Side-chain replacements in an antibody Fv modelled against a universal stress protein

The target is a universal stress protein from Methanobacteriales.

Target sequence: MILYKKILLPTDGSEYSEKAGEYAIWIADKSLSQIIVLNVVDTSYLRSLPQRDLELSLENEFQEEGNAAVQKFSQTLEKSQCEGKCSIPMVSMIKKGKPAQEIVKTIEEEGIDLVVIGASGKHGFNRLYPGSVTESVVRLASCPVLVVK

Starting Fv, with heavy (HC) and light (LC) chains each numbered sequentially: VH: DVQLQESGPSLVKPSQTLSLTCSVTGDSITSRIWSWIRKFPGNRLEYMGYVAPNGNTYYNPSLKSRISITRDTSKNQYYLDLNSVTTEDTATYYCANLLLQYWGQGTLVTVSA VL: DIVLTQSPATLSVTPGNSVSLSCRASQSVGKNLHWYQQKSHESPRLLIKYATTLQSGIPSRFSGSGSGTDFTLSINSVETEDFGMYFCQQFSQLPITFGGGTKLEIK

All structures and outcomes described here are computational predictions, not measurements.

The first variant combines HC S31R/I33L in CDR-H1. S31 has no stable contact with the target, while I33 rests against target D53, L54 and S57. With these replacements, the predicted association seems to improve. HC L33 keeps the same neighbours, and HC R31 adds a salt bridge to target E64 and a backbone hydrogen bond to target N60. The new charge pair is a plausible cause, although neither replacement is tested alone. Both are carried forward as the reference, the design against which variants are compared.

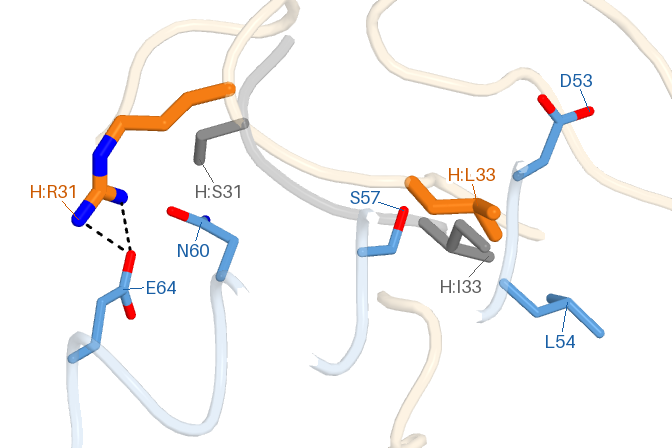
HC S31R/I33L near target D53, L54, S57, N60 and E64, with old side chains in gray, new ones in orange and target residues in blue. Here and below, any dashes link polar atoms that lie close in one sampled model; only those that persist from model to model count as bonds in the text.

In HC Y50I with LC L94E, the outgoing tyrosine hydrogen-bonds to target D53 and lies against D53 and L54, and the outgoing leucine meets target P50, Q51 and L54. Grafting the pair onto the reference greatly loosens its predicted grip. No reliable binding arrangement emerges, so the new contacts cannot be read. Losing the aromatic ring and placing a charge beside nonpolar side chains could each be responsible.

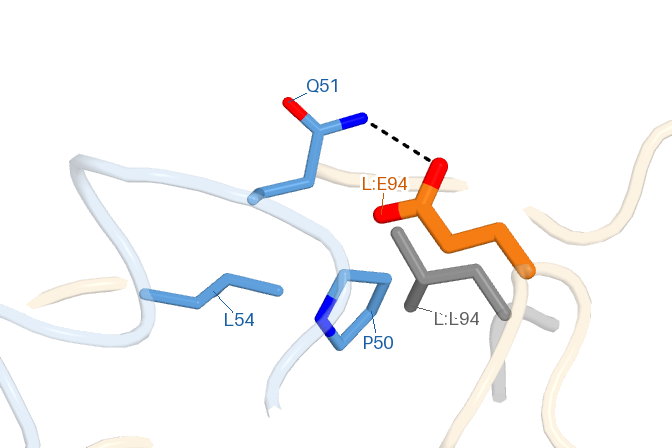
LC L94E beside target P50, Q51 and L54.

LC Q93S/L94F alters CDR-L3, where Q93 only grazes target P50 and L94 contacts target P50, Q51 and L54. This combination tends to worsen predicted binding. LC S93 remains marginal, and LC F94 retains target P50 and L54 but not Q51. The hydrogen bond from HC R31 to target N60 and the contact of HC A52 with target D53 also disappear, suggesting a subtly altered fit that cannot be assigned to either replacement.

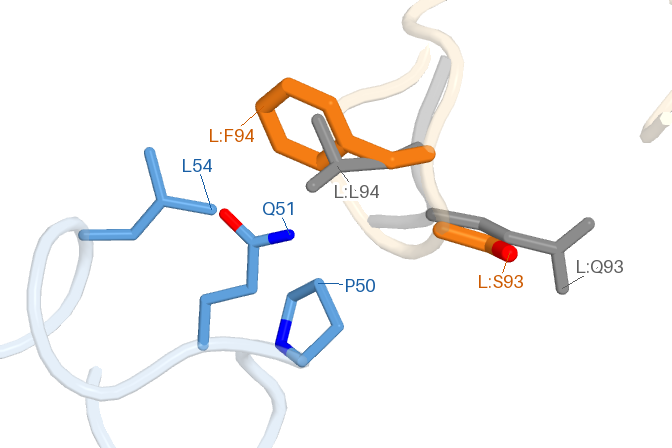
LC Q93S/L94F with target P50, Q51 and L54.

LC Y50F removes the hydroxyl from a CDR-L2 ring that sits against target Y45, L58 and F62. Provided this replacement is present, the binder's hold is expected to tighten. The phenylalanine keeps the same partners, and elsewhere HC Q101 gains a hydrogen bond to target E61 while LC N32 loses one to target S48. This hydrophobic patch probably prefers a ring without a polar group to bury. The variant becomes the reference.

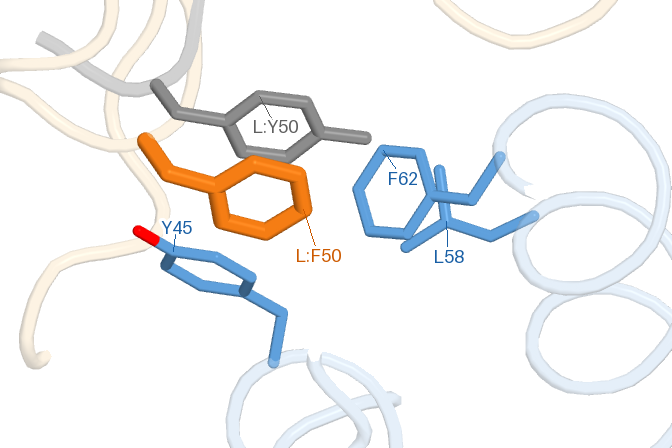
LC Y50F against target Y45, L58 and F62.

The next variant pairs HC Y50F with LC F50W. The HC tyrosine contacts target D53 and L54, hydrogen-bonding to the former, and the LC phenylalanine covers target Y45, L58 and F62. Predicted affinity decreases relative to the reference. Both new rings keep their neighbours, but HC F50 cannot form the hydrogen bond, and HC N97 loses its own to target E61. The missing hydroxyl or the bulkier indole may be at fault.

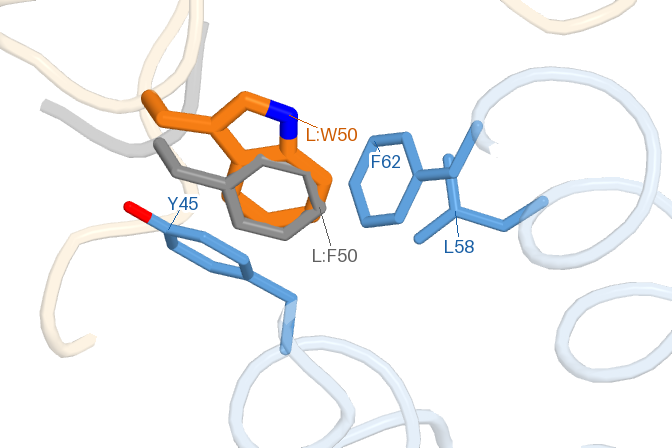
LC F50W against target Y45, L58 and F62.

HC R31Q/Y50T/L98F is combined with LC T52V. In the HC, R31 engages target N60 and E64, Y50 holds target D53 and L54, and L98 lies on target S57 and L58; LC T52 just reaches target H123. With these replacements, the modelled association seems to deteriorate sharply. The binder shifts, HC Q31 only brushes target E61, and HC T50 and LC V52 have no steady partners. HC F98 meets target L54 and L58. Lost charge pairing and a much smaller side chain at HC 50 are both likely contributors.

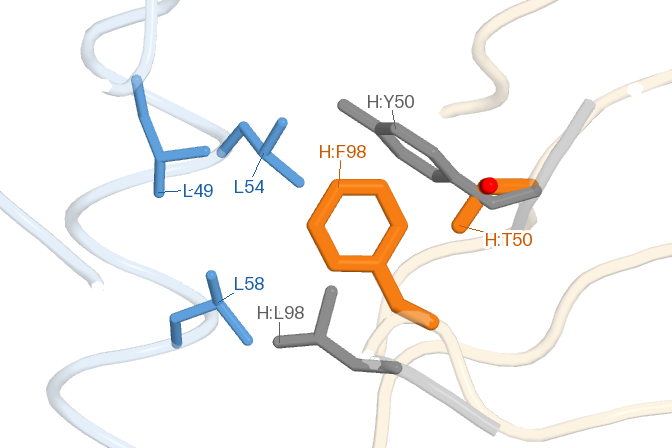
HC Y50T/L98F with target L49, L54 and L58, the old binder being superimposed on the new pose.

HC Y50M changes only the tyrosine that contacts target D53 and L54. Grafting it onto the reference markedly loosens the computed grip. Methionine still reaches target L54 but gives up D53, the binder moves, and HC R32 loses its salt bridge to target E64. This isolated replacement suggests that the tyrosine helps to position the whole Fv, a role that a flexible hydrophobic chain does not fill.

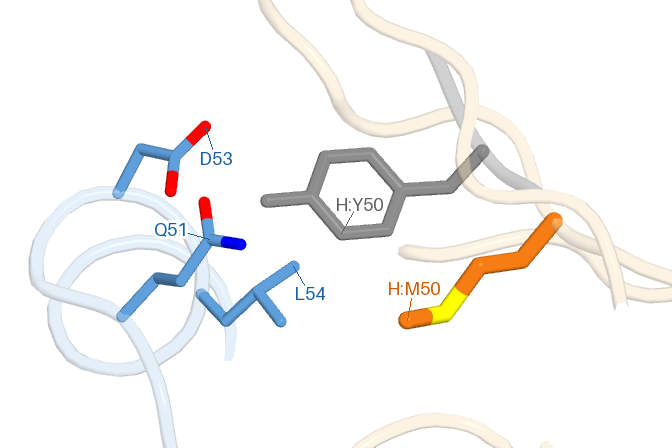
HC Y50M near target Q51, D53 and L54.

Consider LC L94F alone, at a leucine that in the current reference touches target P50 and Q51. It tends to leave predicted binding about the same. The larger ring additionally reaches target L54, but HC R31 loses its bonds to target N60 and E64, and HC Q101 its bond to target E61, so gains and losses may cancel. The earlier decline with LC Q93S/L94F may therefore reflect Q93S, although the reference has since changed. The replacement is not retained here.

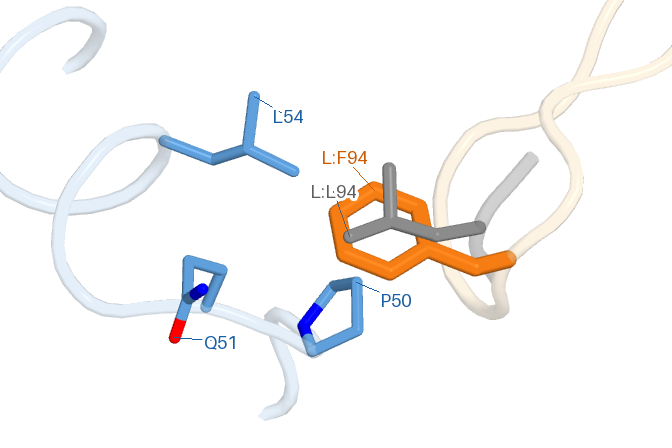
LC L94F beside target P50, Q51 and L54.

HC Y50L/N56W is joined by LC T53Q/F91L. HC Y50 engages target D53 and L54, and LC F91 rests on target L49. HC N56 only skims target D53, as LC T53 does target Y45 and H123. With this set present, the predicted hold loosens considerably. The binder is displaced, LC L91 keeps target L49, and the other new side chains make only glancing contact. Removal of the HC Y50 ring could be enough to explain this, given the methionine result.

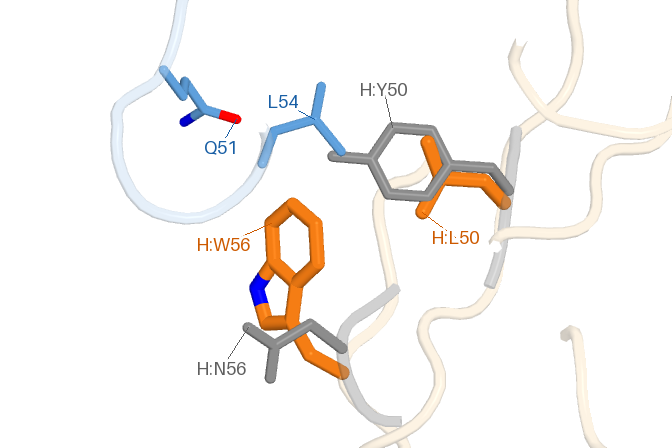
HC Y50L/N56W with target Q51 and L54, the old binder being superimposed on the new pose.

Another variant carries HC R32G/L33I and LC F50W/L54F. HC R32 forms salt bridges with target E61 and E64, and HC L33 contacts target D53, L54 and S57. LC F50 covers target Y45, L58 and F62, while LC L54 lightly touches target K122. Predicted affinity falls far below that of the reference. In the shifted complex, HC I33 keeps its neighbours and LC F54 lies against target K122, but LC W50 loses target F62. Glycine cannot replace the arginine's salt bridges, which is probably a substantial part of the cost.

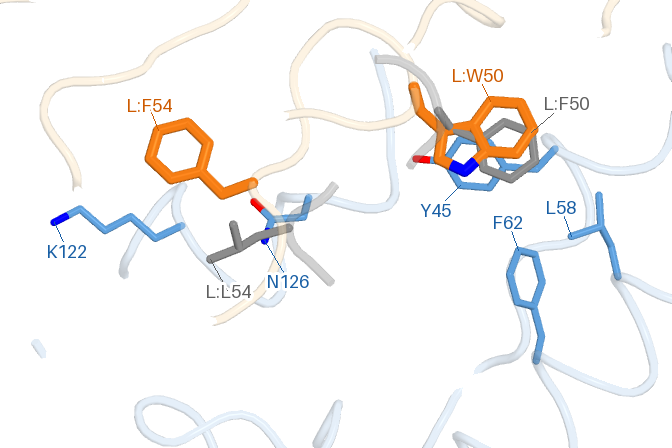
LC F50W/L54F with target Y45, L58, F62, K122 and N126.

LC F50I/T53N replaces the ring on target Y45, L58 and F62, along with a threonine at the fringe of target Y45 and H123. With this pair, the modelled association seems to weaken. LC I50 keeps target Y45 and F62 but no longer reaches L58, and LC N53 only brushes target K122 and H123. Isoleucine may be too small to span the patch, though its effect is not separated from that of the asparagine.

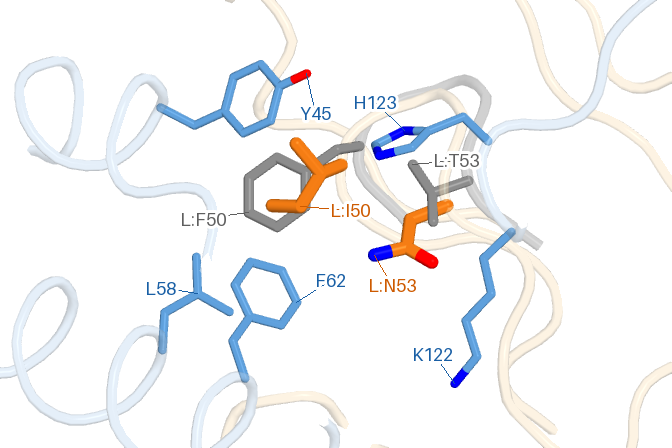
LC F50I/T53N with target Y45, L58, F62, K122 and H123.

HC L33M accompanies LC S92H. The leucine sits against target D53, L54 and S57, and the serine makes slight contact with target S48 and P50. Grafting these onto the reference severely loosens its predicted grip. The binder shifts, HC M33 and HC Y50 both lose target L54, and LC H92 touches the surrounding target residues only lightly. Either a poorer fit of methionine or the added bulk of histidine might disturb the packing around target L54.

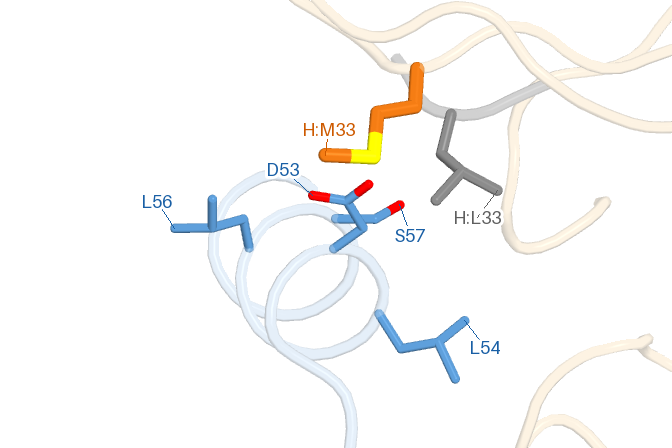
HC L33M with target D53, L54, L56 and S57.

HC P53Y/N56K/L98H/L99Y spans CDR-H2 and CDR-H3. P53 and N56 lie at the margins of target S57 and D53 respectively, while L98 contacts target S57 and L58, and L99 also meets target L58. This set tends to worsen predicted binding greatly, and the complex cannot be modelled with confidence. More polar rings in place of the leucines may suit target L58 poorly, but there are no contacts to confirm this.

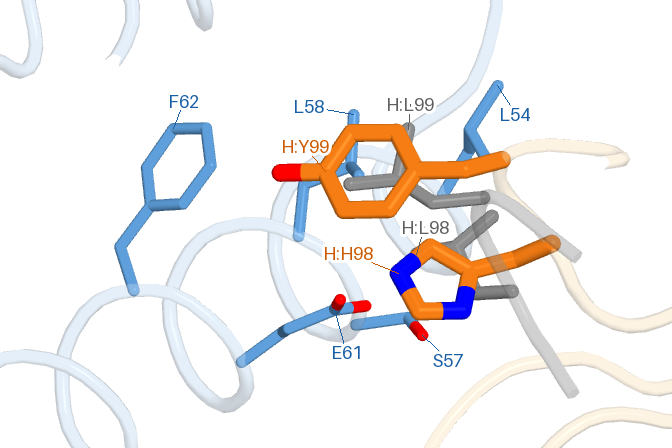
HC L98H/L99Y near target L54, S57, L58, E61 and F62.

HC I29V shortens a CDR-H1 side chain that has no stable target contact. With it present, the binder's hold is expected to stay roughly as it is. The valine likewise has no steady partner; LC T53 gains a hydrogen bond to target H123 and HC R31 loses one to target N60. A conservative change away from the contact surface probably matters little, and the reference is kept.

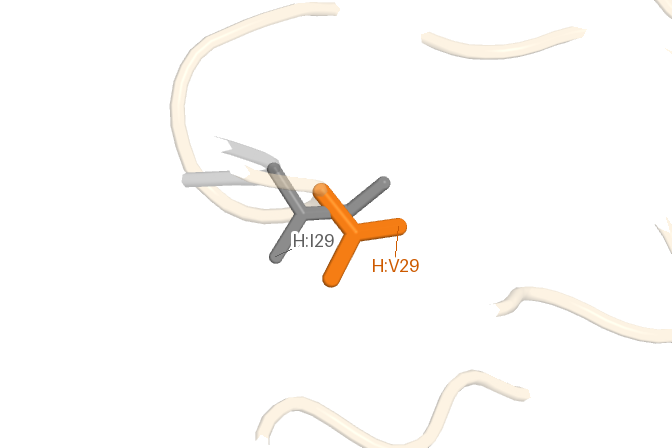
HC I29V, with no target residue close enough to be drawn.

HC N54S/Q101K is combined with LC T53L/L94F. HC N54 grazes target D53, and HC Q101 hydrogen-bonds to target E61. LC T53 lies at the edge of target Y45 and H123, and LC L94 touches target P50 and Q51. Predicted affinity increases relative to the reference. HC S54 now hydrogen-bonds to target D53, as HC Y50 ceases to, and HC K101 forms a salt bridge with target E61. LC L53 settles against target Y45 and H123, and LC F94 extends to target L54. Since L94F alone is neutral, the gain probably involves the new charge pair, hydrogen bond or leucine packing. The whole set enters the reference.

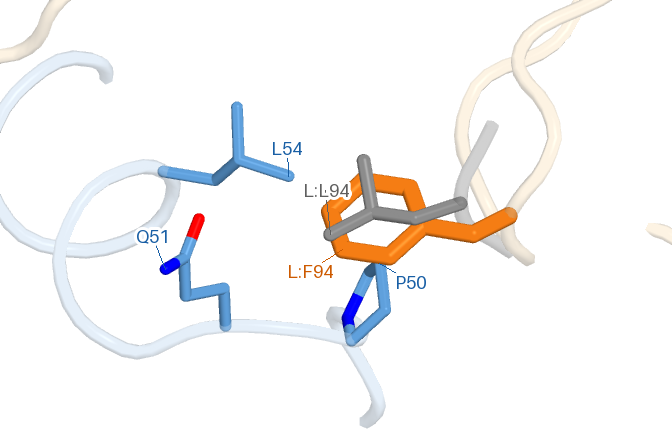
LC L94F, one replacement of this set, with target P50, Q51 and L54.

HC N97Y enlarges a CDR-H3 residue that hydrogen-bonds to target E61. With this replacement, the predicted association seems to deteriorate. The tyrosine still bonds to target E61, but HC R32 loses its salt bridge there, and HC S54 loses its hydrogen bond to target D53 while HC Y50 regains one. The ring may crowd the polar groups gathered around the glutamate, and it is not adopted.

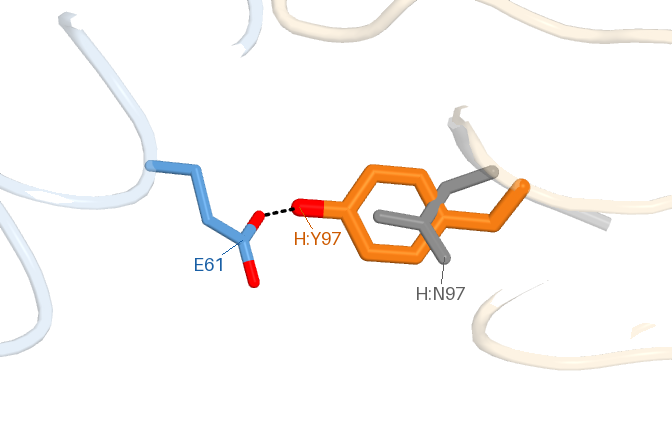
HC N97Y beside target E61.

The best design overall carries HC S31R/I33L/N54S/Q101K and LC Y50F/T53L/L94F. Its interface is modelled with confidence, and it is predicted to bind far better than the starting Fv.

Final sequence: VH: DVQLQESGPSLVKPSQTLSLTCSVTGDSITRRLWSWIRKFPGNRLEYMGYVAPSGNTYYNPSLKSRISITRDTSKNQYYLDLNSVTTEDTATYYCANLLLKYWGQGTLVTVSA VL: DIVLTQSPATLSVTPGNSVSLSCRASQSVGKNLHWYQQKSHESPRLLIKFATLLQSGIPSRFSGSGSGTDFTLSINSVETEDFGMYFCQQFSQFPITFGGGTKLEIK

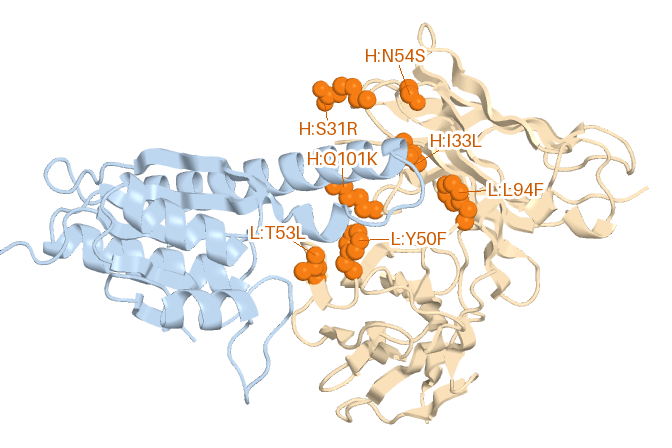
The whole final complex, with the target in pale blue, the binder in pale orange and side chains that differ from the start as orange spheres.

The predictions favor a binder that covers the target's hydrophobic helical surface and complements the acidic residues beside it. Phenylalanine at LC 50 suits target Y45, L58 and F62, with leucine at LC 53 alongside. Leucines at HC 33, 98 and 99 line the helix from target L54 to L58, while LC F91 and a leucine or phenylalanine at LC 94 cover the loop from target L49 to Q51. Tyrosine is favored at HC 50, against target L54, since every variant replacing it fares worse, especially those without a ring there.

Target E61, E64 and E65 are matched by positive charge from HC R32, HC K101 and LC K49; HC R31 is less certain, as its contacts do not persist. Small polar side chains suit HC 97, facing target E61, and HC 54 and 56, facing target D53. The predictions argue against an aliphatic residue at HC 50 and a bulky ring at HC 97. More tentatively, because these replacements occur only in combinations, they also disfavor removing HC R32, placing tryptophan or isoleucine at LC 50, and introducing charged or polar groups at LC 94, HC 98 or HC 99.